# Side-chain swaps in a nanobody against a Vibrio SnoaL-like domain protein

A glutamate stood out from a helix of the target, a SnoaL-like domain protein from Vibrio, and the CDR2 loop of a 120-residue nanobody curled around it.

Target sequence: MTTYRNFVRTLYNAVDAKDTQALAELLHPDVSFVFSNSDPVKGIDSVLAINAQFFTTIHSMSHSFYGIYEDGDDLMCDGQVSYIRLDGTPHKANFATVLRLQDGLIREYRIYADLSGL

Starting nanobody: QVQLVESGGALVQPGGSLRLSCAASGRAISSLMTRWYRQAPGKEREWVAYIYARSGFTLYEDSVKGRFTISRDDARNTVYLQMNSLKPEDTAVYYCAAEDLPELDVELYWGQGTQVTVSS

A model of the two together, with the target as the first chain:
Amino acid sequence: MTTYRNFVRTLYNAVDAKDTQALAELLHPDVSFVFSNSDPVKGIDSVLAINAQFFTTIHSMSHSFYGIYEDGDDLMCDGQVSYIRLDGTPHKANFATVLRLQDGLIREYRIYADLSGL
Amino acid sequence: QVQLVESGGALVQPGGSLRLSCAASGRAISSLMTRWYRQAPGKEREWVAYIYARSGFTLYEDSVKGRFTISRDDARNTVYLQMNSLKPEDTAVYYCAAEDLPELDVELYWGQGTQVTVSS
């Protein structure tokens, strides 16, 4: 397994486990986080906070990948995320994620998914 | 609760050295993501150096790379910032900050700050 594939899988293992400490280890202090059309969230503390808040809104999630791609410091993946809502009902969505690394840490973190039905 | 107390700020000449200390209580410093920030007069607070909790990886803002070193002493529950080759633009209040990441929560704690002044 290549280093970039291991990085992407490490990220989504942390997310699926709702492990904010593991997530923090992957983020650059100046990280910019964008979900779909939302305004950017900037800074490691703000990005951790908004993701931790999201984790409280769902029971569980599991990401699976169609592909994981790399070009220099740019990493991409696409796949499907399966959620269980707090009421126990399921929801699935397609996703794509674009990462740009700086110093081996996520500097740009862009997710494209339609979670309007979640 | 985590409490952080900085010390070591002083007036120093350009080219000089200074070591800042950040003593933590309430939690082991080794379980916290700790960092130094600074705020110069009329400017926003900016990060200076990070030390990551699990990996121990250290990261520095570009303007201080090669001059500043962050380190952690678990026995003293203290984080240090060794500042060498100080320049007038390093003049600022320096803050220690620690982030406690309990499951599904993010808590950030700040010290009171310590003044570093670099002038000829």
């Amino acid at each position: 397994m290549t280093t970039y594939r291991n990085f992407v899988r490490t990220l989504y293992n942390a997310v699926d486990a709702k492990d904010t400490q593991a997530l923090a280890e992957l983020l650059h202090p100046d990280v910019s986080f964008v979900f779909s059309n939302s305004d950017p969230v900037k800074g490691i503390d703000s990005v951790l906070a908004i993701n931790a808040q999201f984790f409280t809104t769902i029971h569980s999630m599991s990401h699976s990948f169609y592909g994981i791609y790399e070009d220099g410091d740019d990493l991409m993946c696409d796949g499907q995320v399966s959620y269980i809502r707090l009421d126990g009902t399921p929801h699935k969505a397609n996703f794509a994620t674009v990462l740009r690394l700086q110093d081996g840490l996520i500097r740009e973190y862009r997710i494209y998914a339609d979670l309007s039905g979640l | 609760q985590v409490q952080l107390v900085e010390s070591g700020g002083a007036l120093v000449q350009p080219g000089g050295s200074l070591r800042l200390s950040c003593a933590a209580s309430g939690r082991a410093i080794s379980s916290l993501m700790t960092r130094w920030y600074r705020q110069a007069p009329g400017k926003e607070r900016e990060w200076v150096a990070y030390i990551y909790a699990r990996s121990g990886f250290t990261l520095y803002e570009d303007s201080v790379k090669g001059r500043f070193t962050i380190s952690r002493d678990d026995a003293r529950n203290t984080v240090y910032l060794q500042m060498n080759s100080l320049k007038p633009e390093d003049t600022a209040v320096y803050y220690c900050a620690a982030e406690d990441l309990p499951e599904l929560d993010v808590e950030l704690y700040w010290g009171q700050g310590t003044q570093v002044t670099v002038s000829s």

Every structure was computed, and every effect reported here rests on a prediction of the interface rather than a measurement. Numbering is sequential along each chain, with no antibody scheme. All swaps were made in the binder, each on the current lead, meaning the best design so far.

## Isoleucine in place of Arg35

With isoleucine in place of Arg35, the target was predicted to be engaged far worse than by the starting design. This CDR1 arginine had formed a salt bridge with target Asp45, which an uncharged side chain cannot supply. No reliable pose emerged, so that explanation remained an inference.

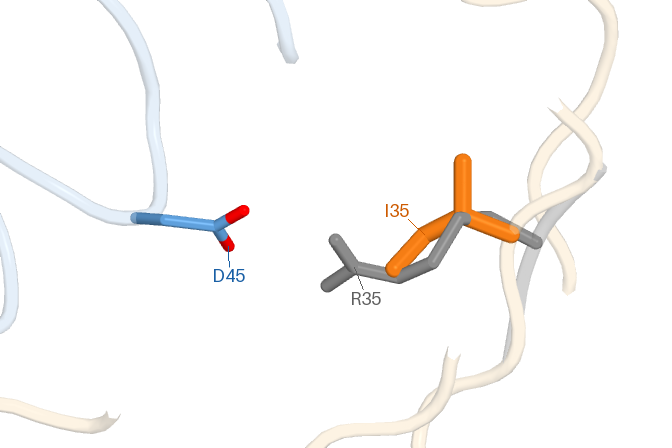
Isoleucine (orange) in place of Arg35 (gray), overlaid on the earlier pose, with target Asp45 (blue). In every panel, a dashed line is a polar contact in that particular model; the discussion ignores those that don't recur across predictions.

## Threonine in place of Arg54

The candidate with threonine in place of Arg54 showed reduced predicted binding. In CDR2, the arginine had paired with target Asp19, hydrogen-bonded to Gln21 and rested against that helix. The candidate could not be placed confidently, but threonine presumably lacked the necessary reach and charge.

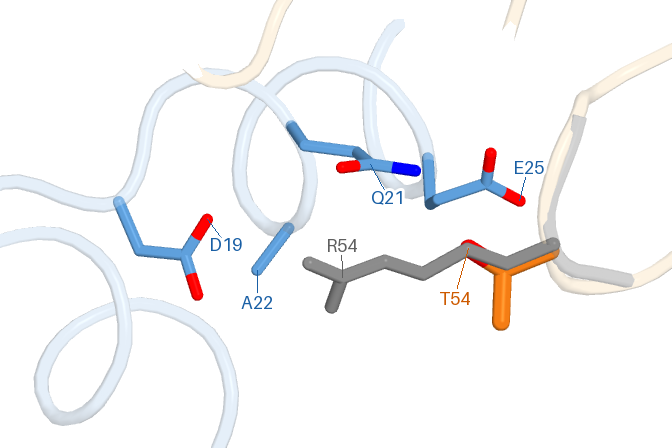
Threonine in place of Arg54, with target Asp19, Gln21, Ala22 and Glu25.

## Threonine in place of Ser55

The sequence containing threonine in place of Ser55 was predicted to bind more loosely. This CDR2 serine had hydrogen-bonded to target Glu25 through backbone and side chain. Threonine kept a hydroxyl, so its extra methyl may have crowded the arrangement, though the pose was uncertain.

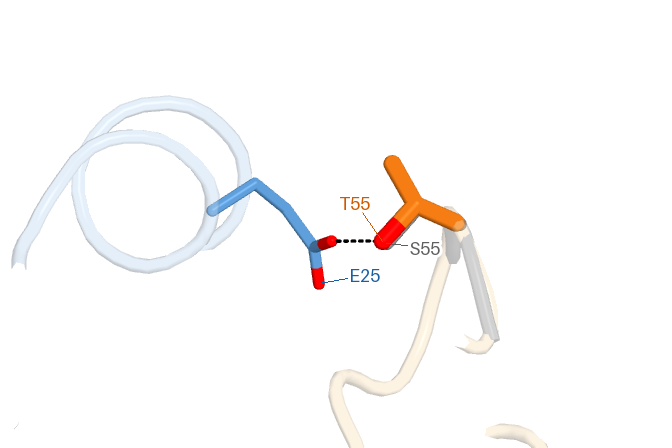
Threonine in place of Ser55, with target Glu25.

## Histidine in place of Leu108

Predicted binding with histidine in place of Leu108 was sharply reduced. This CDR3 leucine had only grazed target Asp45, and the candidate had no dependable pose. The contacts did not explain so large a loss.

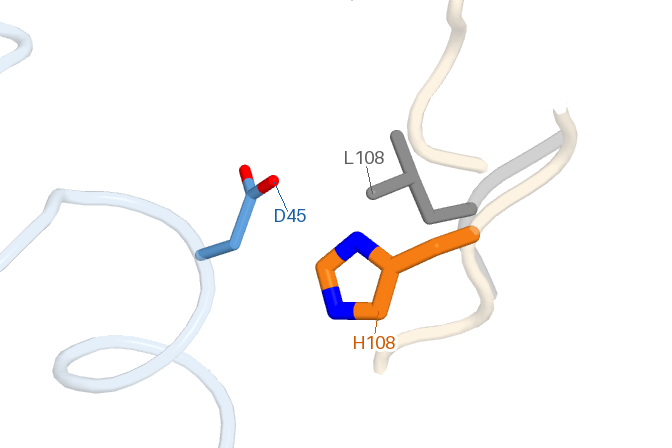
Histidine in place of Leu108, with target Asp45.

## Asparagine in place of Ser55

Built from the starting design, the candidate with asparagine in place of Ser55 was by far the weaker predicted binder. Its placement was unresolved. Like threonine, asparagine is polar but larger than serine, suggesting that size mattered beside target Glu25.

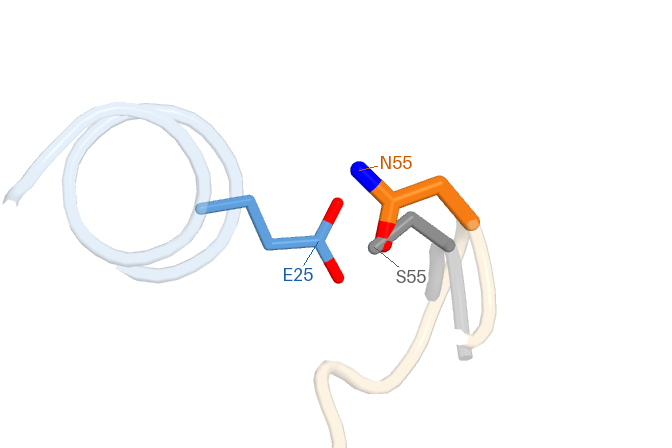
Asparagine in place of Ser55, with target Glu25.

## Histidine in place of Glu103

With histidine in place of Glu103, modelled engagement improved, and this candidate became the current lead. Neither CDR3 residue touched the target steadily, and binder Leu104 lost its packing against target Lys18 and Phe55. The contacts left the gain unexplained, although shedding a negative charge near an acidic site may have helped.

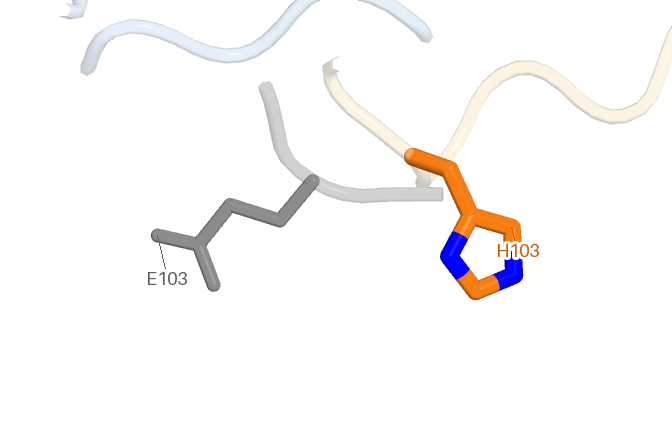
Histidine in place of Glu103, with the old binder overlaid on the new pose and no target residue close enough to draw.

## Histidine in place of Tyr52

The candidate with histidine in place of Tyr52 showed greatly reduced predicted binding. This CDR2 tyrosine had lain against target Ala24, Glu25 and Leu105 and hydrogen-bonded to the backbone of Leu27. No trustworthy pose resulted, but histidine was probably too short to make that bond.

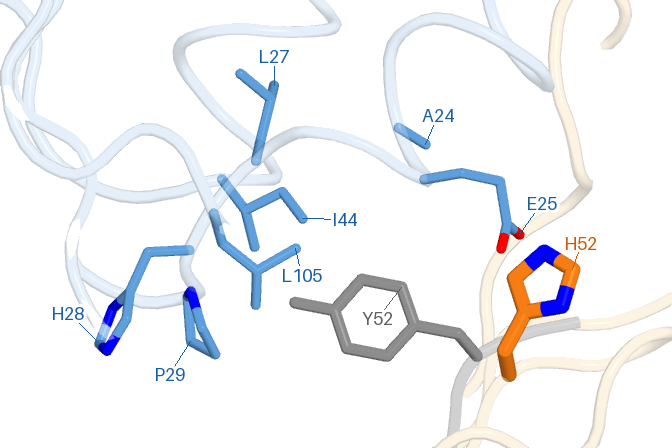
Histidine in place of Tyr52, overlaid on the earlier pose, with target residues including Glu25 and Leu27.

## Lysine in place of Tyr52

The sequence containing lysine in place of Tyr52 was predicted to bind far more loosely, and its pose was unsettled. Lysine offered length and a hydrogen-bond donor, but its flexible chain seemed a poor substitute for a flat ring holding a hydroxyl toward target Leu27.

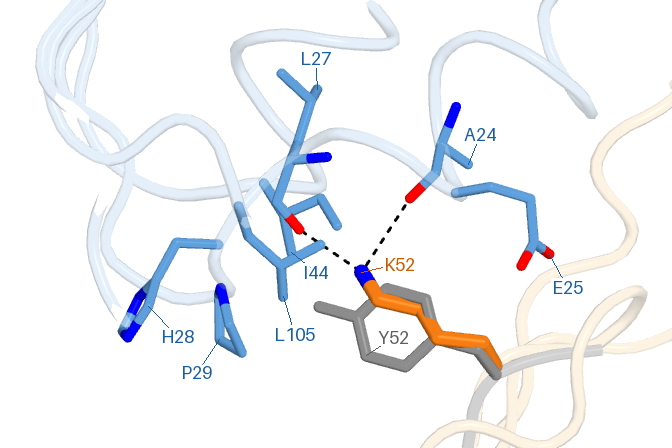
Lysine in place of Tyr52, with target residues including Glu25, Leu27 and Leu105.

## Arginine in place of Phe57

Predicted binding improved with arginine in place of Phe57, and the swap joined His103 in the current lead. This CDR2 position still packed against target Leu105 and now hydrogen-bonded to the backbone of target Asp103, plausibly because arginine combines a nonpolar stem with a polar tip. Elsewhere, binder Leu104 regained target Phe55, while binder Leu59 left target His28.

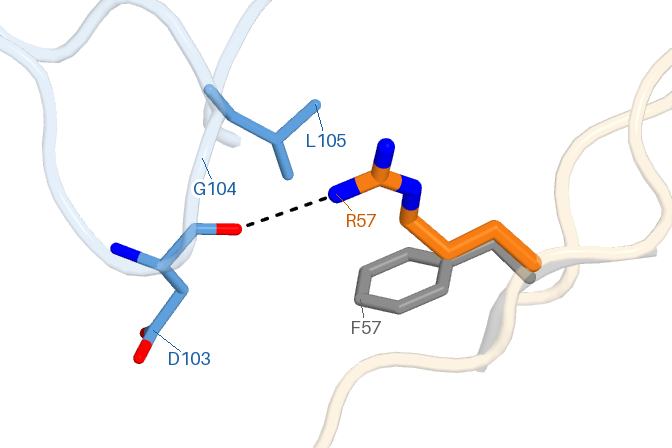
Arginine in place of Phe57, with target Asp103, Gly104 and Leu105.

## Aspartate in place of Met33, phenylalanine in place of Leu101

Built from the current lead, the candidate with aspartate in place of Met33 and phenylalanine in place of Leu101 was the weaker predicted binder. Methionine's packing against target Ala24 and Ile44 gave way to a negative charge near Glu25, which lost its bond to binder Ala53. Phenylalanine kept target Gln21 and Leu48 and added Thr20 and Ala24. Repulsion may have outweighed the added packing, but neither swap was tested alone.

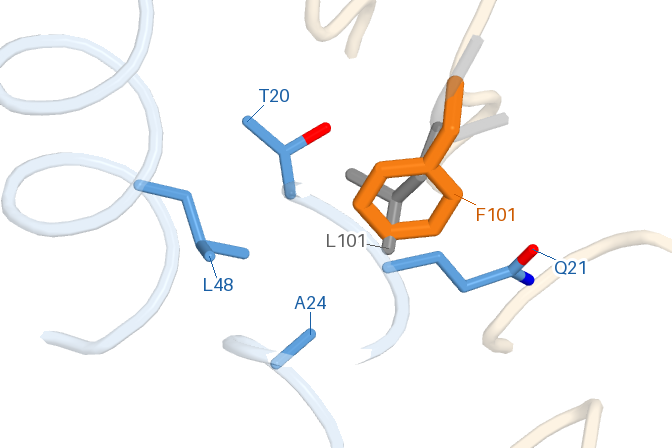
Phenylalanine in place of Leu101, with target Thr20, Gln21, Ala24 and Leu48.

## Isoleucine in place of Tyr52, tyrosine in place of Glu99

With isoleucine in place of Tyr52 and tyrosine in place of Glu99, modelled engagement was far worse. The pair removed the hydroxyl bonded to target Leu27 and a CDR3 negative charge near target Asp45, and gave no reliable pose. The loss resembled earlier Tyr52 results, though the swaps' effects could not be separated.

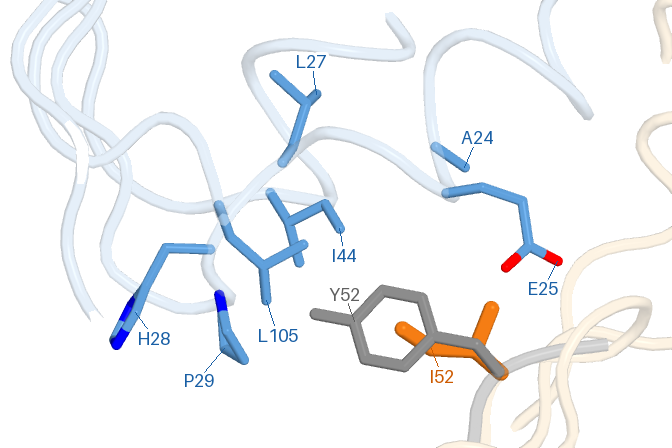
Isoleucine in place of Tyr52, with target residues including Ala24, Glu25 and Leu27.

## Threonine in place of Ser31, isoleucine in place of Ser55

The candidate with threonine in place of Ser31 and isoleucine in place of Ser55 showed greatly reduced predicted binding. These positions lost their hydrogen bonds to target Gln21 and Glu25, respectively, and CDR3 lost packing against target Leu48 and Phe55. This fitted a need for serine at 55, although the CDR1 swap may also have contributed.

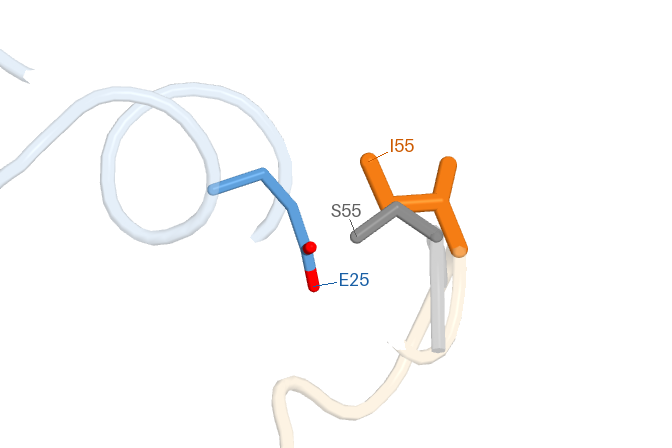
Isoleucine in place of Ser55, with target Glu25.

## Histidine in place of Tyr52, alanine in place of Glu99

The sequence containing histidine in place of Tyr52 and alanine in place of Glu99 was predicted to bind far more loosely. Histidine still met target Glu25 and Leu105 but lacked the Leu27 bond, while alanine only brushed target Asp45. Histidine alone had been very costly in an earlier lead, making it the likelier cause.

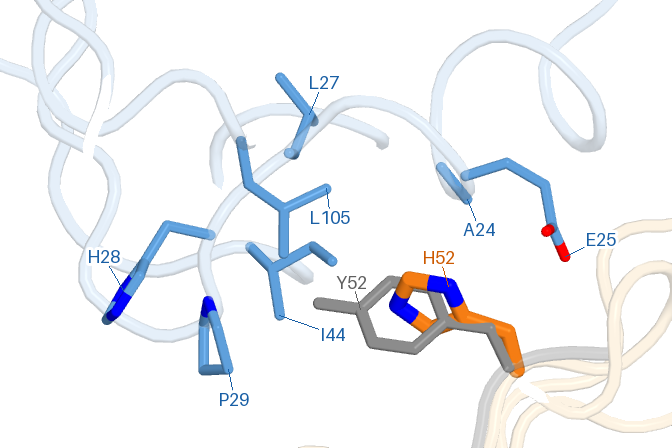
Histidine in place of Tyr52, with target residues including Glu25, Leu27 and Leu105.

## Leucine in place of Glu99

Predicted binding fell with leucine in place of Glu99. The swap removed a like charge near target Asp45, but leucine scarcely reached that residue or Leu48. Binder Pro102 gained target Gln21, while binder Leu104 and Val106 lost target Phe55 and Leu48, respectively. A shift in CDR3 may have cost more than the charge relief returned.

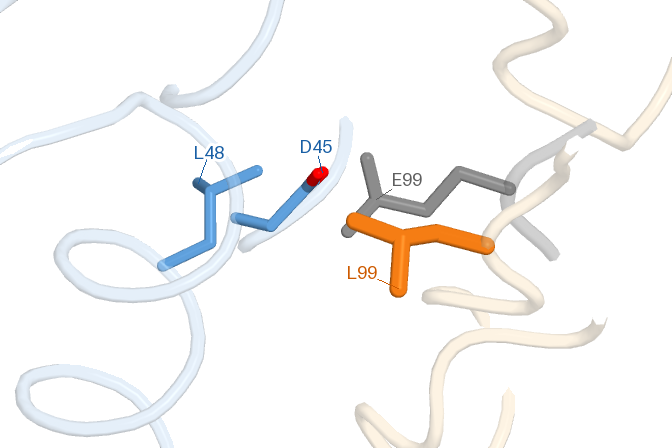
Leucine in place of Glu99, with target Asp45 and Leu48.

## Threonine in place of Val106

Built from the current lead, the candidate with threonine in place of Val106 was the weaker predicted binder. Valine had rested on target Leu48, whereas threonine held no steady contact, and binder Leu104 again lost target Phe55. The two side chains are similar in shape, so polarity was the likely problem on this hydrophobic patch.

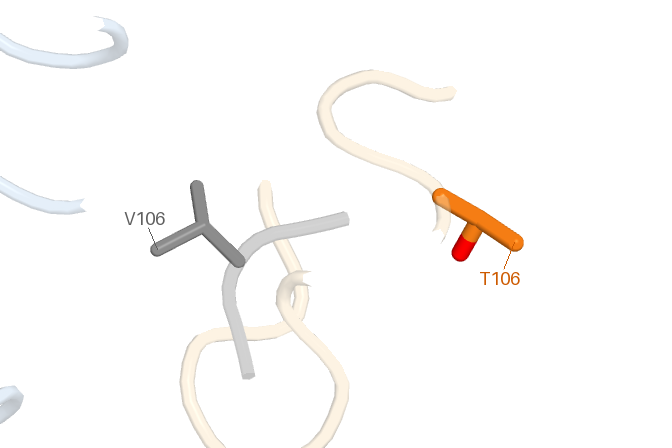
Threonine in place of Val106, with the old binder overlaid on the new pose and no target residue within drawing range.

## Lysine in place of Ala53, asparagine in place of Ser55

With lysine in place of Ala53 and asparagine in place of Ser55, the target was predicted to be engaged far worse. Lysine kept the backbone bond to target Glu25 and added a hydrogen bond to Gln21, but asparagine lost serine's hold on Glu25. Its earlier result alone pointed to asparagine as the main liability.

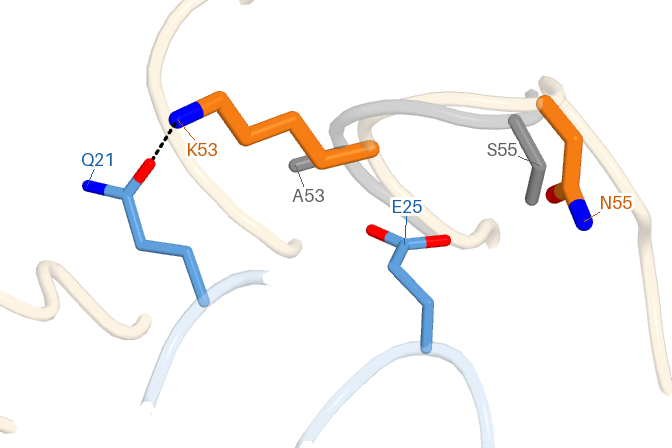
Lysine in place of Ala53 and asparagine in place of Ser55, with target Gln21 and Glu25.

## Leucine in place of Glu99, glycine in place of His103

The candidate with leucine in place of Glu99 and glycine in place of His103 showed greatly improved predicted binding and became the current lead. In the preceding lead, His103 had come to rest against target Lys18, hydrogen-bonding to its backbone. Glycine instead bonded through its own backbone to target Thr20, while leucine again only skimmed target Asp45 and Leu48.

Leucine alone had hurt the same lead, so adding glycine made the difference, perhaps by letting CDR3 bend into a better fit. Whether glycine needed the leucine was not tested.

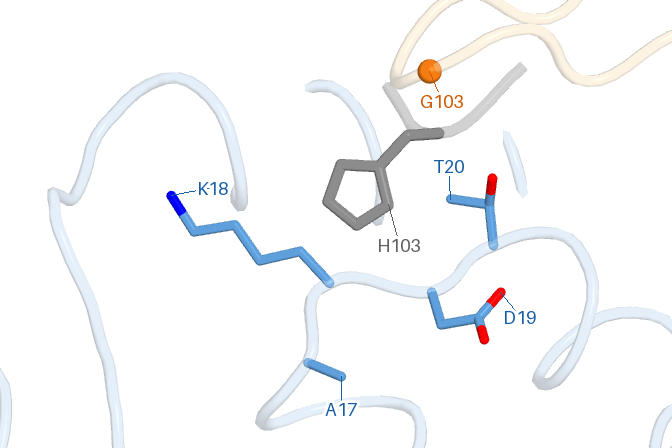
Glycine in place of His103, with target Ala17, Lys18, Asp19 and Thr20.

## Threonine in place of Tyr50

The sequence containing threonine in place of Tyr50 was predicted to bind about as tightly, and was not carried forward. This CDR2 position kept target Pro29 but lost Ile44. Binder Trp47 exchanged target Asp30 for His28, and binder Tyr52 picked up target Leu105, so neighbors may have compensated.

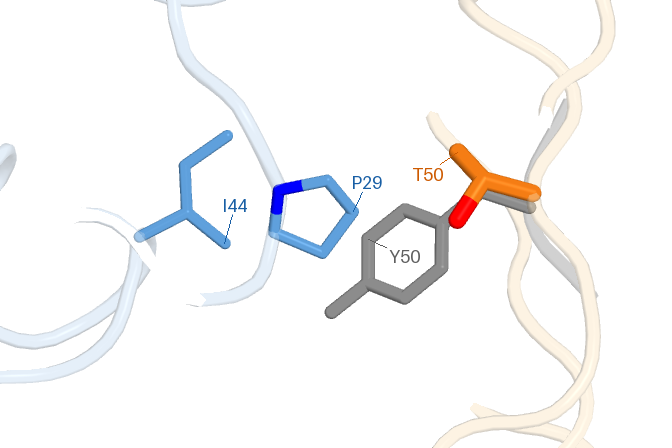
Threonine in place of Tyr50, with target Pro29 and Ile44.

## Methionine in place of Leu59

Predicted binding with methionine in place of Leu59 was essentially unchanged, and the current lead stayed. Both CDR2 side chains lay against target Pro29, Asp103 and Leu105, suggesting that either medium-sized nonpolar residue suited this surface.

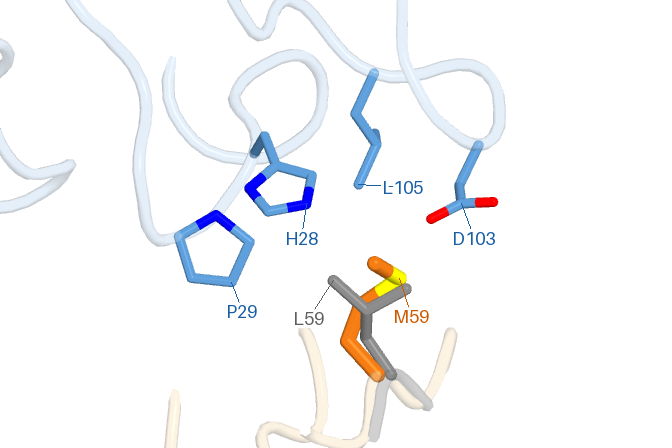
Methionine in place of Leu59, with target His28, Pro29, Asp103 and Leu105.

## The final design and what the predictions favored

The best design carried arginine in place of Phe57, leucine in place of Glu99 and glycine in place of Glu103. Its predicted binding was far better than the start's, and its interface was modelled with confidence.

Final nanobody: QVQLVESGGALVQPGGSLRLSCAASGRAISSLMTRWYRQAPGKEREWVAYIYARSGRTLYEDSVKGRFTISRDDARNTVYLQMNSLKPEDTAVYYCAALDLPGLDVELYWGQGTQVTVSS

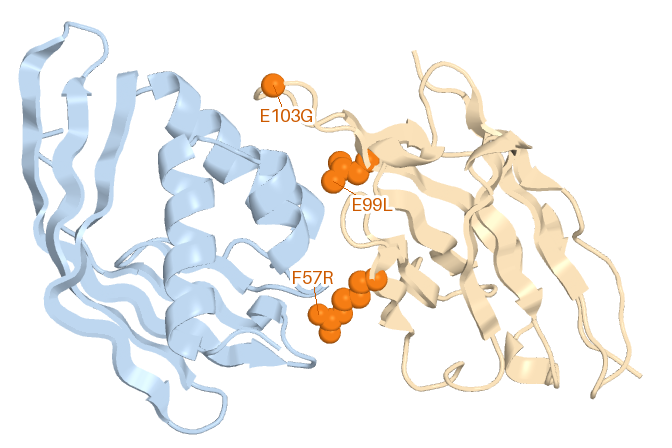
The whole final complex, with the target pale blue, the binder pale orange and side chains that differ from the start as orange spheres.

The predictions favored a binder that held target Glu25 with the backbone of CDR2 positions 53 to 55 and a small hydroxyl side chain, serine, at 55. They favored tyrosine at 52, reaching the backbone of target Leu27, and arginines at 35, 54 and 57, facing target Asp45, Asp19 and the Asp103 backbone, respectively. In CDR3, the best design paired Gly103 with Leu99 and set nonpolar side chains at 101, 104 and 106 along the target helix bearing Leu48 and Phe55. Binder positions 50 and 59 each tolerated the one alternative tried.

The predictions argued against enlarging binder Ser55, replacing Tyr52, giving up Arg35 or Arg54, introducing polarity at 106 or 108, or using Leu99 alone. Less certainly, they also disfavored an acidic side chain at 33, close to target Glu25.